Student: The target is the periplasmic chaperone Spy from Escherichia coli O157:H7.

Target sequence: ADTTTAAPADAKPMMHHKGKFGPHQDMMFKDLNLTDAQKQQIREIMKGQRDQMKRPPLEERRAMHDIIASDTFDKAKAEAQIAKMEEQRKANMLAHMETQNKIYNILTPEQKKQFNANFEKRLTERPAAKGKMPATAE

Starting binder: GLMIYIDELGMTLLVNDKPEEIAENFAFIFEMVEHELYPSGVSESDRDRIASLFRGFLSIPKDDPDYMRKARERGGEIISFLMELDAQLN

A model of the two together, with the target as the first chain:
Amino acid sequence: ADTTTAAPADAKPMMHHKGKFGPHQDMMFKDLNLTDAQKQQIREIMKGQRDQMKRPPLEERRAMHDIIASDTFDKAKAEAQIAKMEEQRKANMLAHMETQNKIYNILTPEQKKQFNANFEKRLTERPAAKGKMPATAE
Amino acid sequence: GLMIYIDELGMTLLVNDKPEEIAENFAFIFEMVEHELYPSGVSESDRDRIASLFRGFLSIPKDDPDYMRKARERGGEIISFLMELDAQLN
Repeated sequence: ADTTTAAPADAKPMMHHKGKFGPHQDMMFKDLNLTDAQKQQIREIMKGQRDQMKRPPLEERRAMHDIIASDTFDKAKAEAQIAKMEEQRKANMLAHMETQNKIYNILTPEQKKQFNANFEKRLTERPAAKGKMPATAE
Repeated sequence: GLMIYIDELGMTLLVNDKPEEIAENFAFIFEMVEHELYPSGVSESDRDRIASLFRGFLSIPKDDPDYMRKARERGGEIISFLMELDAQLN
């Protein structure tokens, strides 16, 4: 009998202690009380989407390294390699957005309301983490 | 940026309770993060740090009766540091 009572402790001792601007994992789905059935649905959605994400081929890491470790910098080759990486990032971002949308749409109306409220709350609490807080540290 | 990987790791910890699936997801994301960071302005020291955190996570024995507690703790460390690195990449 672990701490069925004291704890909703998984949220309490560790994640809260990591700081005010804690891991993003809490932002969209915090306190939604996902059911076991919903968790199973989300696992299936994530598995399907992993098959869609572009796994970086080992050869692209080698190609990037060969440009860096050369006697003369080939800017055109570097630009071509960067463009490939940007297309991969775009595809992966689209896959991610679609996954998040599918997950959103298994939520009940009450869970959707809480998800959107979490977003608004997190929007106003995150600016200090970006860019190293130069202006906010007065 | 690193945000899609941060989201994937967080969701993995939130919805999974089987060590094999959690470890497989973290290993996949580790590979993606390494690919993202190699050409970036993130320091070699920081790249080594995040790799060490992932390898530490992946070393948790899958039959450990405390696996989920350890995975959430170690996964939180990874996520927190990725947030720091993501901020550097702006």

Every structure and change in binding discussed here is computed, not measured. How does the first trial, the binder edit V15Q, fare?

Tutor: It scores below the starting design, which stays our reference, the best so far. Valine rests against Spy's K39, I42 and R43. Glutamine adds a hydrogen bond to Spy's R43 and reaches M46, but leaves K39 and I42 as the binder shifts. This patch may prefer a compact, nonpolar side chain.

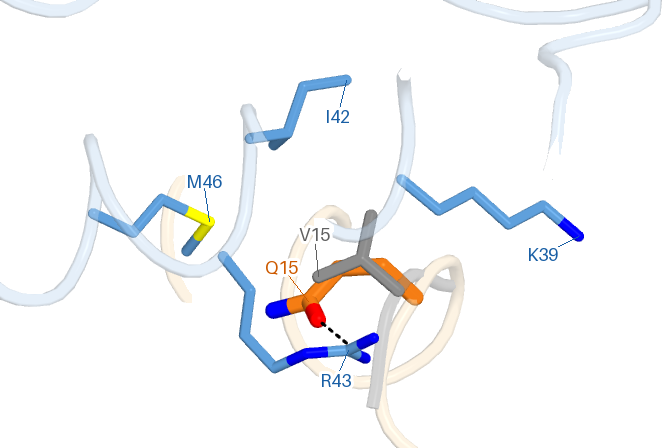
V15Q beside Spy's K39, I42, R43 and M46, with the old side chain gray, the new one orange and target residues blue. Throughout, dashed lines are the polar contacts of just the one model drawn; the text follows the consensus of the predictions, so the two can differ.

Student: What about I4Q, M11Y, V15E and Y38N together?

Tutor: The calculation disfavors them. Glutamate forms a salt bridge with Spy's R43 but gives up K39 and I42, while glutamine loses Spy's N92 and M93. Tyrosine keeps methionine's partners, and asparagine drops a hydrogen bond to Spy's H65. Lost nonpolar packing may matter, but no single edit can be blamed.

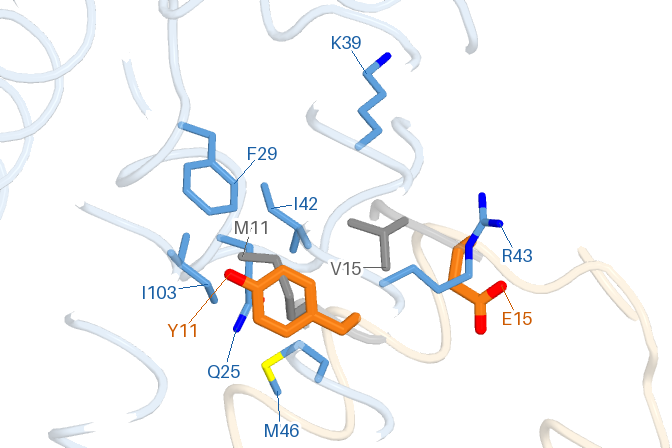
M11Y and V15E near Spy's F29, I42, R43 and M46.

Student: What does D7E do?

Tutor: It is predicted to strengthen binding and becomes the reference. Glutamate keeps aspartate's hydrogen bond to Spy's H96 and adds a salt bridge to R122. Its extra carbon probably lets the negative charge reach that arginine from the binder's first helix.

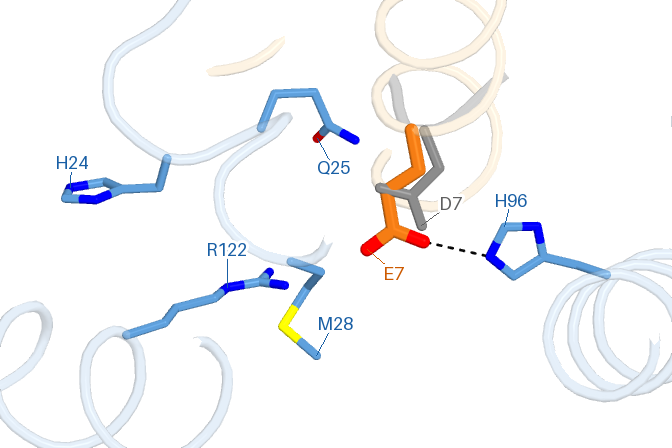
D7E with Spy's Q25, H96 and R122.

Student: And E77K?

Tutor: It scores level with the reference and is not kept. Neither side chain at this fourth-helix position makes lasting contact with Spy, which may be why reversing the charge matters so little.

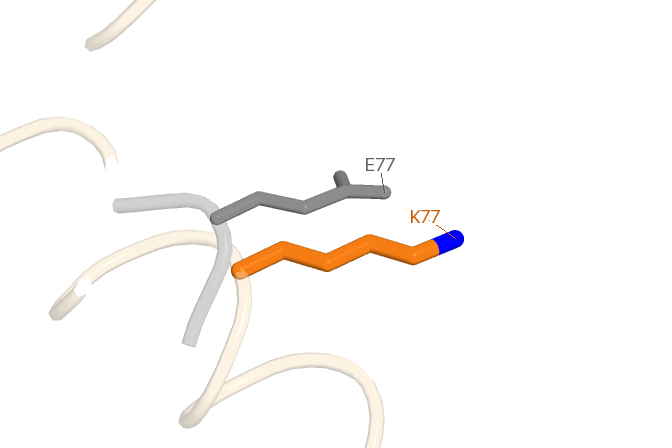
E77K, with no Spy residue near enough to draw.

Student: How about L14V, V15Q, N25D and S80Y?

Tutor: That set scores far below the reference. Aspartate gains a salt bridge to Spy's R50, and tyrosine reaches Spy's H17 and M133. However, the binder moves, its position 14 leaves Spy's F29, and its M11 leaves Spy's I42. The new contacts apparently cannot replace that nonpolar packing. V15Q is disfavored alone, but its share here is unknown.

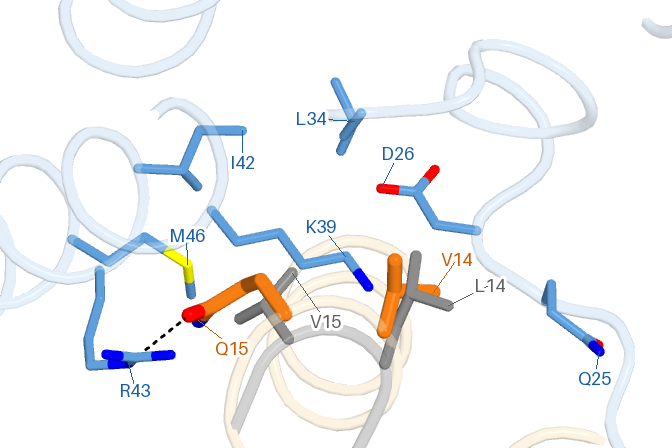
V15Q and L14V near Spy's Q25, K39, I42 and R43.

Student: What happens with M11I?

Tutor: Predicted binding hardly changes, so methionine stays. Isoleucine still meets Spy's F29 and M46, trading I42 for Q25. Another nonpolar side chain seems able to serve this patch.

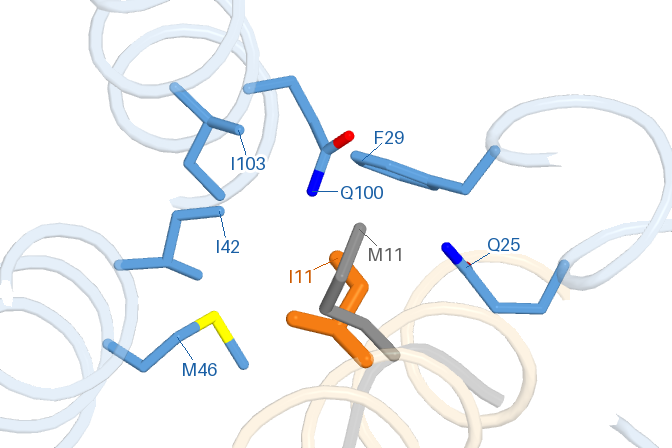
M11I among Spy's Q25, F29, I42 and M46.

Student: And H35I, in the second helix?

Tutor: The calculation has no clear preference, and the reference stands. Histidine lies against Spy's P56 and M85; isoleucine keeps P56 and meets R55 and R61 as the binder resettles. The exchange appears roughly even.

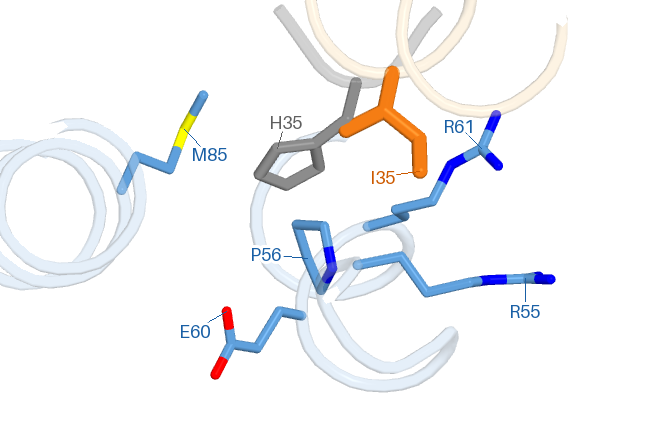
H35I with Spy's R55, P56, R61 and M85.

Student: What does R72Q bring?

Tutor: It scores about the same and is set aside. Arginine has no stable partner on Spy, whereas glutamine touches Spy's F21 from the fourth helix. An added contact need not improve a design.

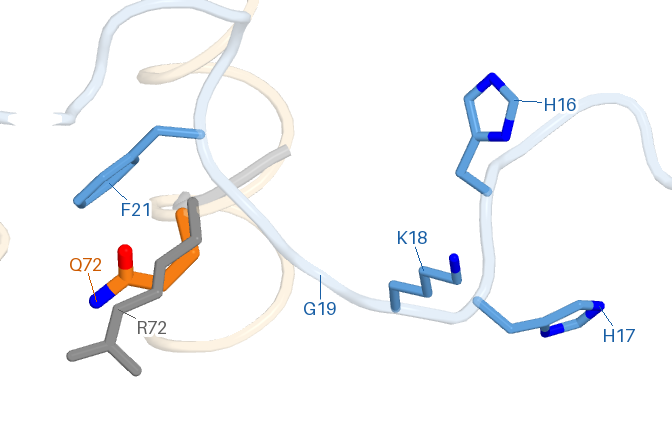
R72Q near Spy's H17, K18 and F21.

Student: How does Y5N fare?

Tutor: It is predicted to weaken binding, so tyrosine stays. This first-helix tyrosine only grazes Spy's N92, and asparagine finds no regular partner. So small a contact change does not explain the result.

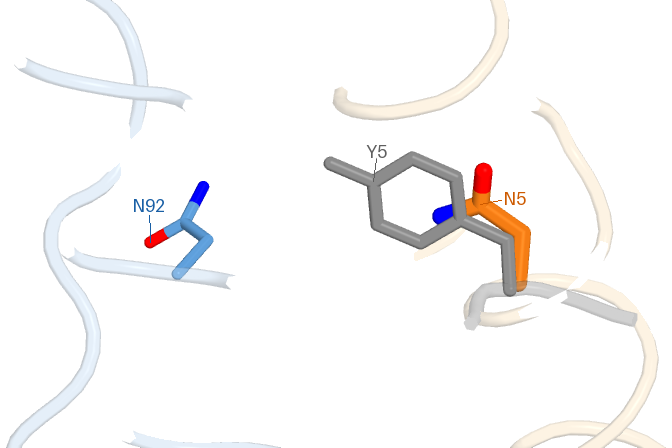
Y5N beside Spy's N92.

Student: What about V15R?

Tutor: The calculation strongly disfavors it. Valine nestles against Spy's K39 and I42, with a backbone hydrogen bond to R43; with arginine, the binder cannot be placed reliably. A long, positive side chain plausibly suits neither the space nor the nearby positive charges.

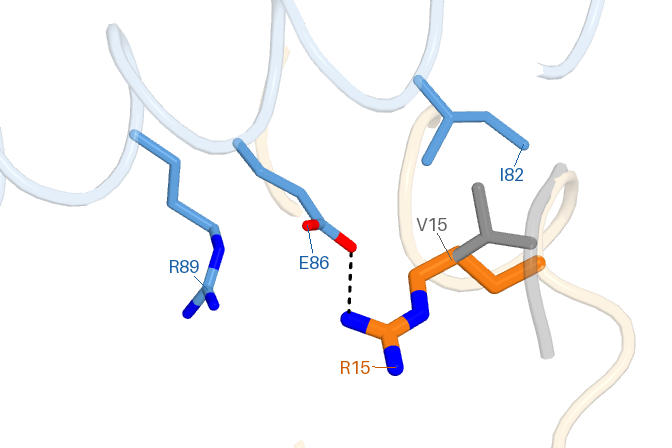
V15R, with the old binder overlaid on the new pose, near Spy's I82, E86 and R89.

Student: And E8F?

Tutor: This edit scores above the reference and is carried forward with D7E. Glutamate offers a hydrogen bond to Spy's Q49, whereas phenylalanine lies across M46, Q49 and R50. The ring probably covers the methionine and the carbon stretches of the two polar side chains, extending the first helix's nonpolar face.

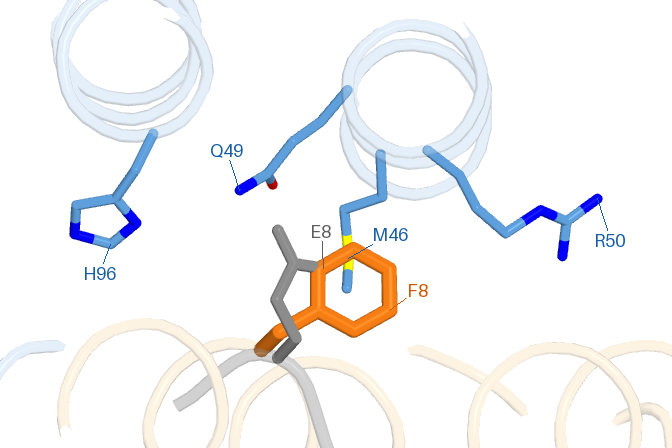
E8F with Spy's M46, Q49 and R50.

Student: What does I4P do?

Tutor: Predicted binding is much the same, and isoleucine stays. Proline retains Spy's M93 and H96 but loses N92 as the binder repositions. Proline often disrupts helices, but may be tolerated this close to the start of one.

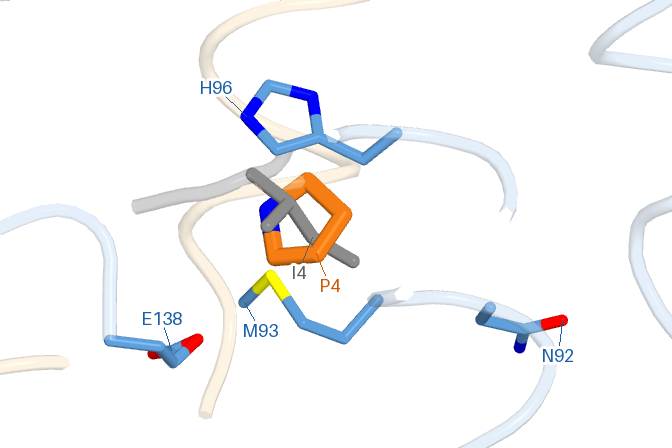
I4P near Spy's N92, M93 and H96.

Student: How about N16T?

Tutor: It ties with the reference and is not adopted. Both side chains lean on Spy's R43 from the loop after the first helix, so threonine seems to do a similar job.

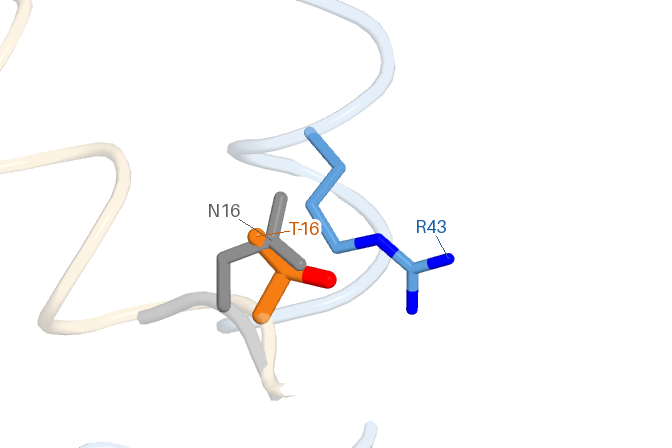
N16T beside Spy's R43.

Student: What of L14F, V15I, E31D and M32Y?

Tutor: Together they are predicted to weaken binding greatly. In the reference, binder L14 and V15 cover Spy's F29, K30, K39 and I42, binder E31 pairs with Spy's R55, and binder M32 meets Spy's K54. The variant has no dependable placement. Added bulk or a shortened acid could spoil the fit, but the causes cannot be separated.

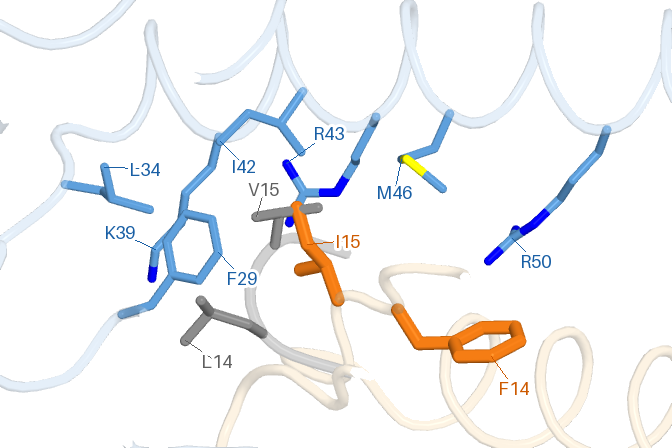
V15I and L14F with Spy's F29, K39, I42 and R43.

Student: And K18D, H35N, P39N and M83S?

Tutor: They score slightly above the reference, and all four are carried forward. Both asparagines form hydrogen bonds with Spy's E60, whose carboxylate suits their amide donors. Position 35 keeps Spy's P56, while position 39 trades Spy's M64 for M85. Serine loses methionine's contact with Spy's H24 and only brushes P23, and loop position 18 remains without a steady partner. The new hydrogen bonds may explain the small gain, but no edit is tested alone.

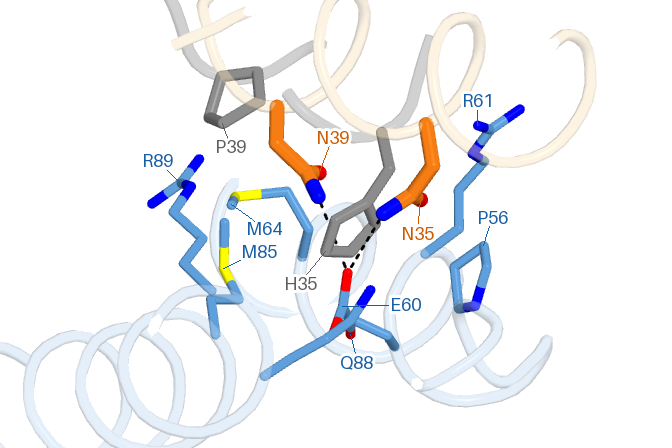
H35N and P39N near Spy's P56, E60, M64 and M85.

Student: What happens with M3Q, N16F, E77R and Q88R?

Tutor: The calculation is indifferent, so the reference holds. Phenylalanine keeps Spy's R43 and adds M46, while the other edited positions have no settled contact before or after. The binder shifts and its E7 loses the hydrogen bond to Spy's H96, perhaps offsetting the added packing.

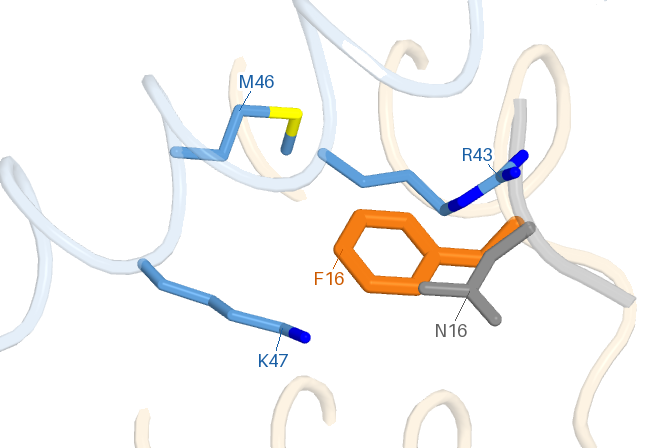
N16F with Spy's R43, M46 and K47.

Student: And M3Q by itself?

Tutor: It scores on a par with the reference and is left out. Methionine has no consistent partner, and glutamine merely skims Spy's H24 and Q25, suggesting a peripheral position.

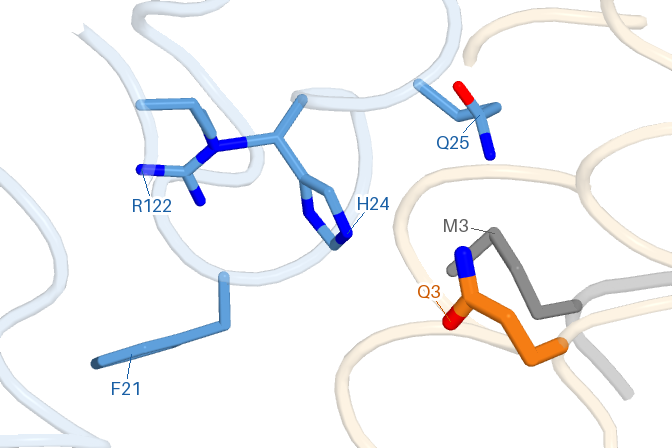
M3Q near Spy's H24 and Q25.

Student: Which design is best overall?

Tutor: The one carrying D7E, E8F, K18D, H35N, P39N and M83S. It scores far above the start, and its interface is predicted with confidence.

Final binder: GLMIYIEFLGMTLLVNDDPEEIAENFAFIFEMVENELYNSGVSESDRDRIASLFRGFLSIPKDDPDYMRKARERGGEIISFLSELDAQLN

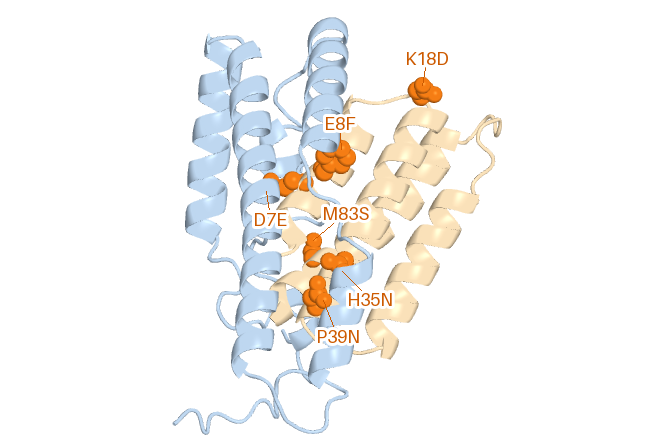
The final complex, with Spy pale blue, the binder pale orange and side chains that differ from the start as orange spheres.

Student: So what does Spy want from a binder?

Tutor: The predictions favor a largely nonpolar face on the first helix: phenylalanine at 8 against Spy's M46, Q49 and R50, methionine or isoleucine at 11 and leucine at 14 by Spy's F29, and compact valine at 15 against Spy's K39 and I42. They also prefer glutamate to aspartate at 7, near Spy's H96, and tyrosine to asparagine at 5.

On the second helix, the best design sets F28 and M32 against Spy's M53 and R55. Its acids E24, E31, E34 and E36 pair with Spy's R50, R55, R61 and R89 respectively, though no trial isolates their value. Hydrogen bond donors at 35 and 39, facing Spy's E60, may help a little.

The predictions argue against long polar or charged side chains at 15 and, less certainly, against combined edits that disturb positions 14 and 15. Single edits at peripheral positions such as 3, 72 and 77 bring no computed gain.